User: The target is a Hint domain-containing protein from unclassified Frigidibacter.

Target sequence: MNFDLMRFTTENISPASTRPITAPPTAPVGPADRKDSVWSLPGLCWNANVMTSFGALPVQVLRQHDPLRLDDGQIRRIAWIDKVQLDEGFLASFPDAQPILIRAGALGPGLPARDMTVSPAQKVQSRMMNFSTEVRAARELIGRPGVMRKPETIVTYYLFHCGQPACVQAEGVTLQTAP

Starting minibinder: MREEERLSEREREVEALSRRLSKLIPEYLREPTPQIQLRILRYFSQLIRFFGKEPRRELYEILQDIFEEAAARRR

A model of the two together, with the target as the first chain:
Amino acid sequence: MNFDLMRFTTENISPASTRPITAPPTAPVGPADRKDSVWSLPGLCWNANVMTSFGALPVQVLRQHDPLRLDDGQIRRIAWIDKVQLDEGFLASFPDAQPILIRAGALGPGLPARDMTVSPAQKVQSRMMNFSTEVRAARELIGRPGVMRKPETIVTYYLFHCGQPACVQAEGVTLQTAP
Amino acid sequence: MREEERLSEREREVEALSRRLSKLIPEYLREPTPQIQLRILRYFSQLIRFFGKEPRRELYEILQDIFEEAAARRR
């Protein structure tokens, strides 16, 4: 990657003779021609309940050092947690970042326990049709009954890890997390 | 003078954001962590607002290239 960002931004910042051309950005800019761009940050949307040693808590209330209960029963503390908000302009330019809705029961009997919305990059454990259990990014499950892209005008992903790979539980579904 | 002062302020902010991104991008490509990626996204979202349609398109393409390169290296 040999792109010189400093030179590009210096050469292209608002021409001195031009006021910002800002009819408000009303519609998304046209799609990027890079149709294979894949959103890579995992995460959960608002109100997904994550299992902790204190019981299930909504992801938006979790904080660094909170003790998560892993799928094997071990306790691991959150080493890092943050959130990213993607606005309409960003989503128009990066449509793969749009969230995935997973309806209750779509990944196996009683899993998830409630509808939940996740990043398309979020690795989730799912029971496959041959009864095997596999881990897949949520986008790879689109097309299963109850798993679909749910476009939004704005989305917030809460993402976290425990300082090492860890399998946490959201709405009863095992999720892979990693630094 | 007021217009020149406003342009100078915009130029300084763009320069500062560009400098922060220019330091973060190589660090991210060397060690692609979600912490660095999220910081890149935050600075990028602040930076993109200073540009019109065509430079924005190019900046989005560059961001996507950075993310794709990082993903290839993680493999």

Model: All structures and binding effects here are computed predictions, not measurements.

User: True or false: A71N would boost the binder's affinity.

Model: True, predicted affinity rises sharply. Ala71, on the binder's third helix, has no steady contact, whereas Asn71 hydrogen-bonds to the backbone of target Val38, plausibly anchoring the helix in this setting. Binder Leu63 and Phe67 also gain packing on target Phe94 and Trp39, respectively. The edit joins the parent sequence.

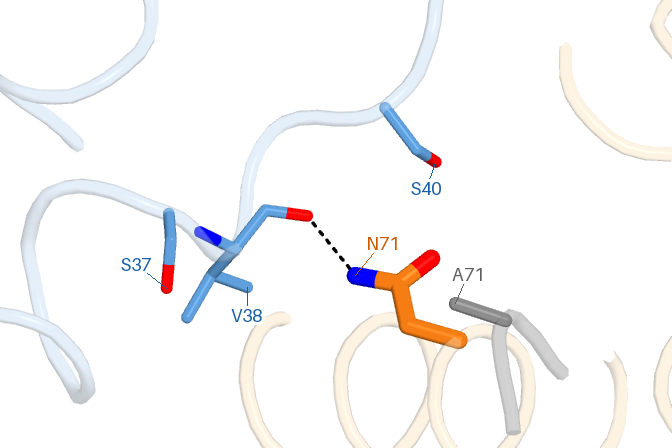
A71N near target Ser37, Val38 and Ser40, with the old side chain gray, the new one orange and target residues blue. Throughout, dashed lines are the polar contacts of just the one model drawn; the text counts only contacts that most of the models share.

User: Is I25R+Q35E+F51N+Y60K worth pursuing?

Model: No, it is predicted to bind far worse, in a different pose. Glu35 keeps the hydrogen bond to target His161, but Asn51 loses phenylalanine's packing on target Thr9 and Asn12, and Lys60 loses tyrosine's on target Phe90. Removing two aromatic rings may be the cost, though neither edit is isolated.

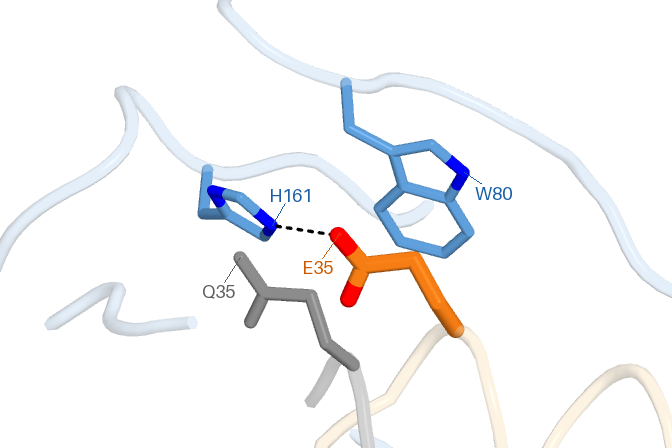
Q35E beside target Trp80 and His161.

User: How would L29Y+L38I+Y60G+L63Y fare against the parent sequence?

Model: Likely far worse, with a shifted pose. Ile38 retains most of leucine's contacts, and Tyr63 still meets target Phe90 and Phe94. Gly60, lacking a side chain, leaves target Phe90. That makes losing Tyr60 a recurring suspect, though the other edits may contribute.

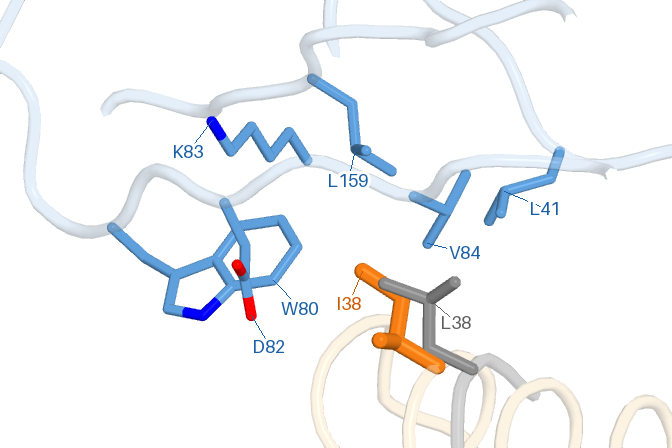
L38I among target Leu41, Trp80, Asp82, Val84 and Leu159.

User: True or false: S45Q changes binding very little.

Model: True, as modelled. Ser45, on the binder's second helix, has no steady partner, while the longer glutamine hydrogen-bonds to the backbone of target Gln85. Losses elsewhere, including binder Glu68's salt bridge to target Arg34, may offset that. The parent sequence keeps serine.

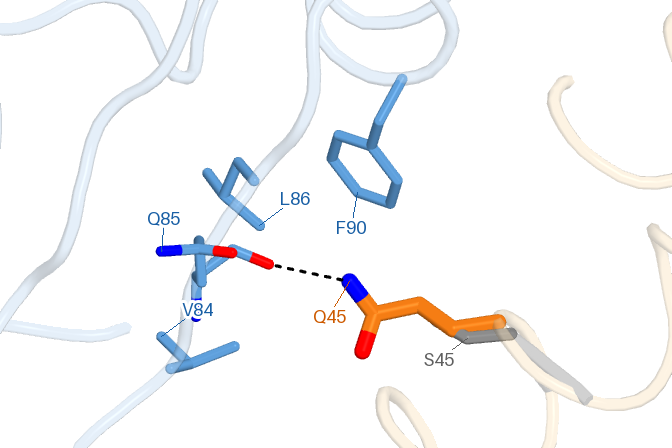
S45Q near target Val84, Gln85, Leu86 and Phe90.

User: True or false: E68A would raise affinity.

Model: False; predicted affinity stays level. Alanine trades the salt bridge to target Arg34 for packing on target Val38, and binder Asp65 loses its bridge to that arginine too. These charge pairs seem dispensable, perhaps because water competes for them. The edit is dropped.

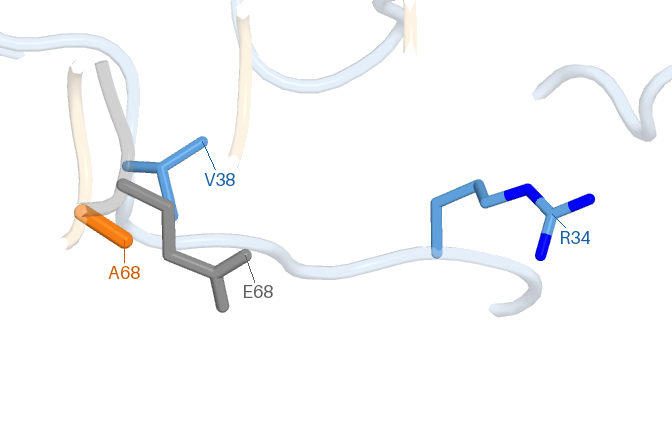
E68A beside target Arg34 and Val38.

User: Is E15L+S18A+P34H+Q64H worth pursuing?

Model: No, predicted binding is worse. Ala18 lacks the hydroxyl that bonds to target Thr9. His34 gives up proline's packing on target Trp80 and Pro179, instead reaching target Leu41, Pro42 and the Ala178 backbone. His64 adds a hydrogen bond to target Arg34. The losses at 18 and 34 could explain the decline, but are not separated.

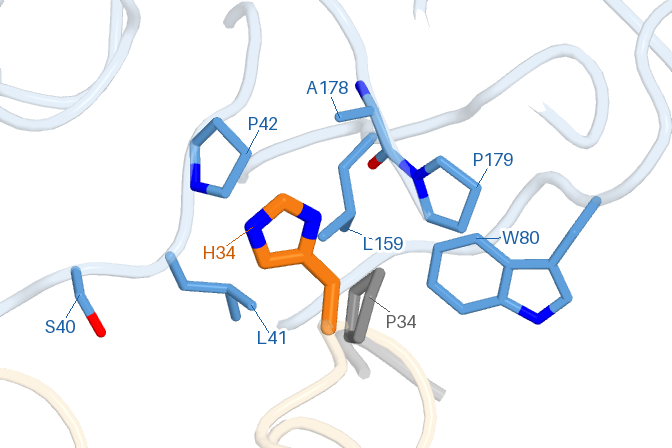
P34H near target Leu41, Pro42, Trp80, Ala178 and Pro179.

User: Were the binder to carry S22Q+L38V+P55Q+Q64H, how would it fare?

Model: Likely better, and all four edits enter the parent sequence. Where Ser22 only grazes the target, Gln22 extends from the first helix to hydrogen-bond with the backbone of target Phe3, Leu5 and Met6. Binder Val38 keeps leucine's contacts in the largely hydrophobic patch around target Trp80, Val84 and Leu159, and Gln55 keeps proline's. His64 exchanges a bond to the target's Ser93 backbone for one to Arg34, while binder Tyr60 gains contacts around target Phe90. The credit belongs to the set, especially as Q64H also appears in the previous, weaker variant.

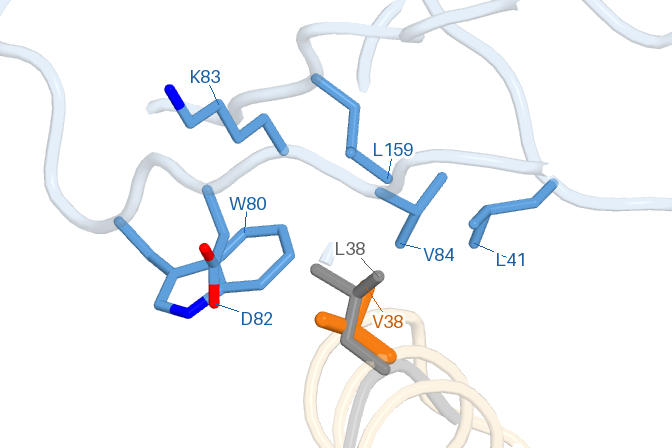
L38V among target Leu41, Trp80, Asp82, Val84 and Leu159.

User: True or false: Y28V+Q37N+V38S+N71R changes binding very little.

Model: False; predicted binding deteriorates badly. No reliable pose emerges, so the new contacts are unknown. In the parent sequence, binder Gln37 rests on target Leu41, binder Val38 occupies the hydrophobic patch, and Asn71 bonds to the target backbone. A small polar serine probably suits that patch poorly, but any of the edits could contribute.

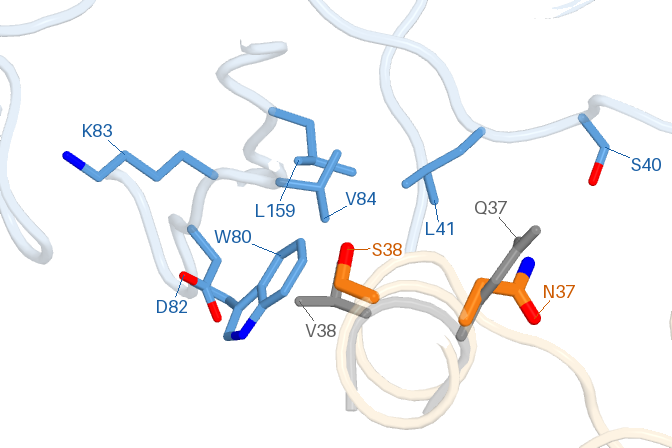
V38S and Q37N overlaid on the parent sequence's pose, near target Ser40, Leu41, Trp80, Val84 and Leu159.

User: True or false: L41I would boost affinity.

Model: False; computed affinity holds steady. Binder Leu41 lies against target Trp39 and Phe90, and isoleucine keeps Trp39 while exchanging Phe90 for Val84. This hydrophobic surface apparently accepts either shape. Leucine stays.

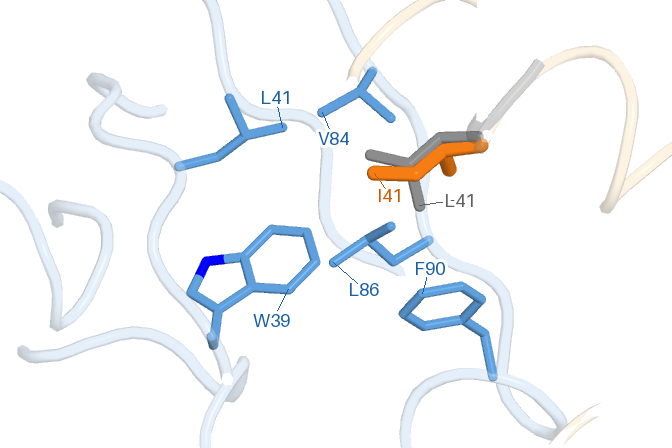
L41I among target Trp39, Val84, Leu86 and Phe90.

User: Is E15L+E58A+I66V+N71A worth pursuing?

Model: Not for binding, which is predicted to be unchanged, so it is set aside. Leu15 gains packing on target Ile13, while Ala58 and Val66 still touch target Phe8 and Phe3, respectively. Ala71 loses the bond to target Val38. The contacts don't explain why undoing the first step's large gain costs so little; other edits may compensate.

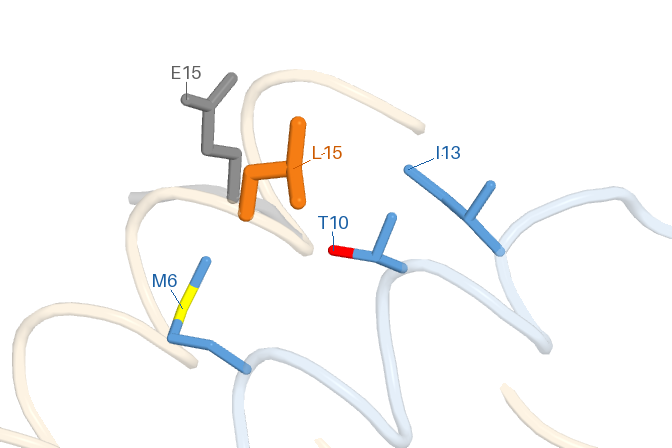
E15L near target Met6, Thr10 and Ile13.

User: How would E15L alone fare?

Model: Likely on par with the parent sequence, which stays as it is. Glu15 only brushes target Met6, whereas leucine settles against target Ile13. That nonpolar pairing brings no evident gain alone, so it is unlikely to be what makes up for losing Asn71.

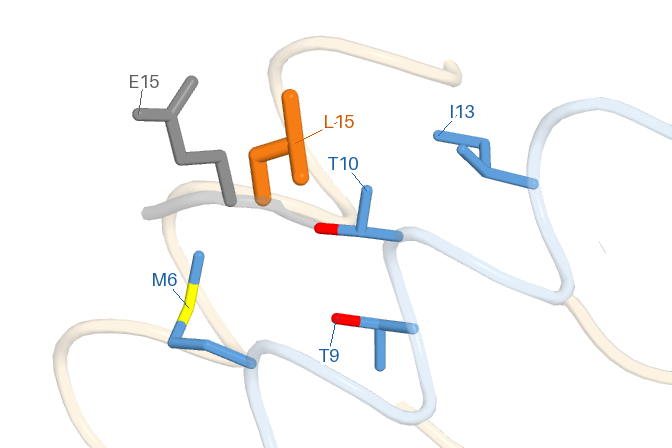
E15L near target Met6, Thr9, Thr10 and Ile13.

User: True or false: V14I+Q22A+D65E+E69R changes binding very little.

Model: True, by prediction, and the set is not kept. Ala22 still touches target Met6 but loses glutamine's backbone bonds. The larger Ile14 adds target Thr9 to its Ile13 contact, Glu65 loses the bridge to target Arg34, and Arg69 remains on target Met1. Either Gln22's bonds matter less than they appear to, or the new packing compensates.

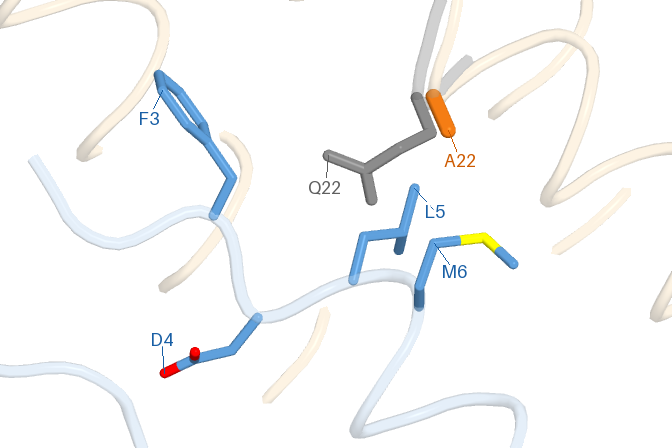
Q22A beside target Phe3, Asp4, Leu5 and Met6.

User: True or false: Q22E+R42E+Y60D+D65N would raise affinity.

Model: False; predicted affinity falls steeply and the binder adopts another pose. Glu22 loses the backbone bonds, and Asn65 has no steady contact. Glu42 reverses the charge that pairs with target Asp82 and instead meets target Arg34. Asp60 leaves target Phe90 and Phe94 for Trp80 and His161. Charge repulsion and lost aromatic packing are both plausible causes.

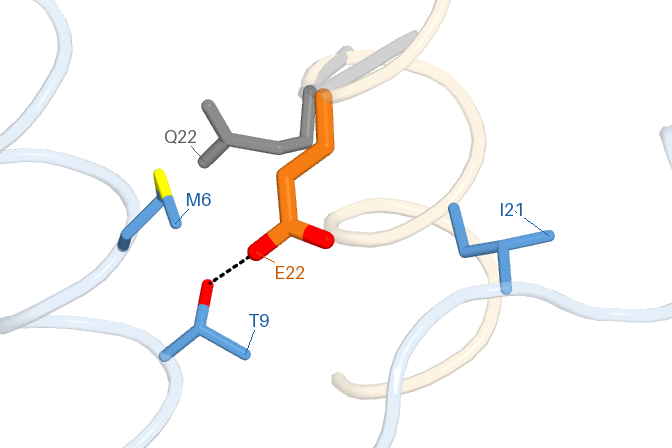
Q22E near target Met6, Thr9 and Ile21, with the parent binder overlaid on the new pose.

User: Is P34W+Q35V+V38N+I66L worth pursuing?

Model: No, modelled binding is far worse, and the pose moves. The binder's second helix loses its hold around target Trp80: bulky Trp34 goes to target Gln85, Val35 cannot hydrogen-bond to target His161, and Asn38 leaves the hydrophobic patch for the target's Gln85 and Asp87 backbone. Binder Arg42 also loses target Asp82. The new polar bonds seem a poor substitute for that fit.

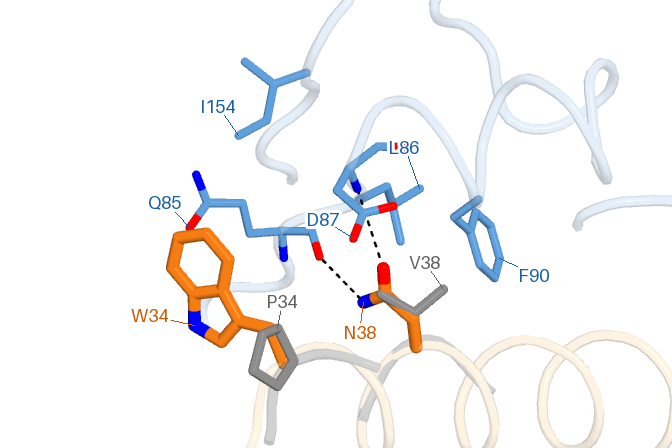
V38N and P34W near target Gln85, Leu86, Asp87 and Phe90, with the parent binder overlaid on the new pose.

User: How would Q35S+L47W+H64D+I66K fare?

Model: Likely worse, with a displaced pose, so it is dropped. The shorter Ser35 misses target His161, and Trp47 only skims target Leu5 and Thr9, where leucine packs. Asp64 gives up histidine's contacts with target Pro31, Arg34, Val38 and Phe94 for Ser37, while Lys66 stays on target Phe3. The cost may be spread across these sites.

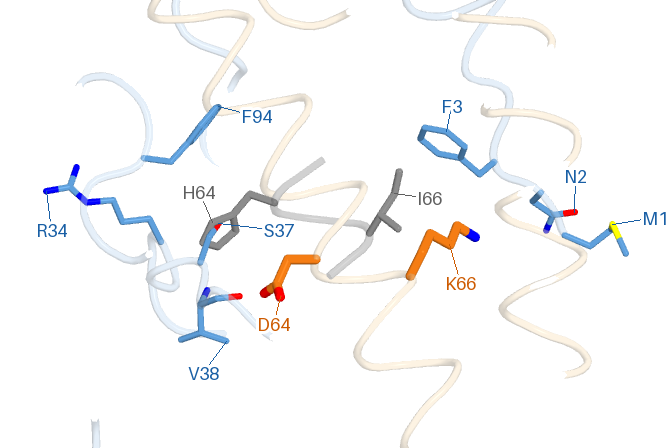
H64D and I66K near target Phe3, Arg34, Ser37, Val38 and Phe94.

User: Which design is best overall, and what does this target want?

Model: The best carries S22Q+L38V+P55Q+Q64H+A71N, and is predicted to bind far better than the start, with a confidently modelled interface.

Final sequence: MREEERLSEREREVEALSRRLQKLIPEYLREPTPQIQVRILRYFSQLIRFFGKEQRRELYEILHDIFEEANARRR

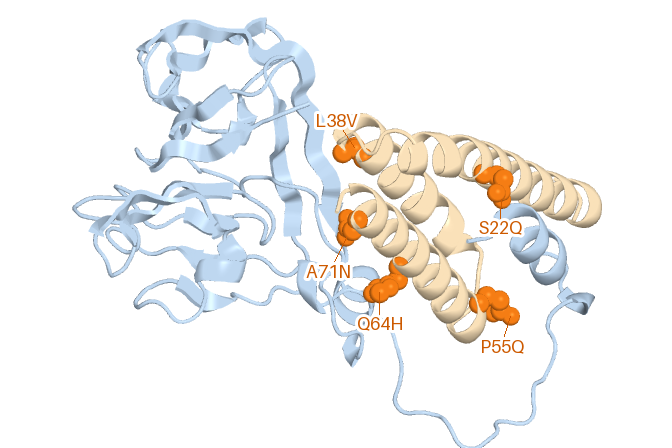
The final complex, with the target pale blue, the binder pale orange and side chains that differ from the start as orange spheres.

On the binder's second helix, the predictions favor compact Pro34 against target Trp80, a hydrogen-bonding Gln35 at target His161, and valine or leucine at 38 in the hydrophobic patch. Leucine or isoleucine suits 41, and positive Arg42 complements target Asp82.

On the third helix, they favor aromatic Tyr60, with Leu63 and His64, around target Phe90 and Phe94. Asn71, bonded to the backbone of target Val38, gives the only gain traced to one edit, though it proves replaceable in a later combination. Binder Ser18, Gln22, Leu47 and Phe51 hold the target's N-terminal stretch through hydrogen bonds and nonpolar packing, with Gln22 also replaceable in combination.

The predictions argue against polar residues at binder position 38, bulky rings at 34, reversed charge at 42 and removing the rings at 51 or 60, although these warnings all come from combined edits. Extra contacts at 15 or 45 and salt bridges to target Arg34 appear to add little.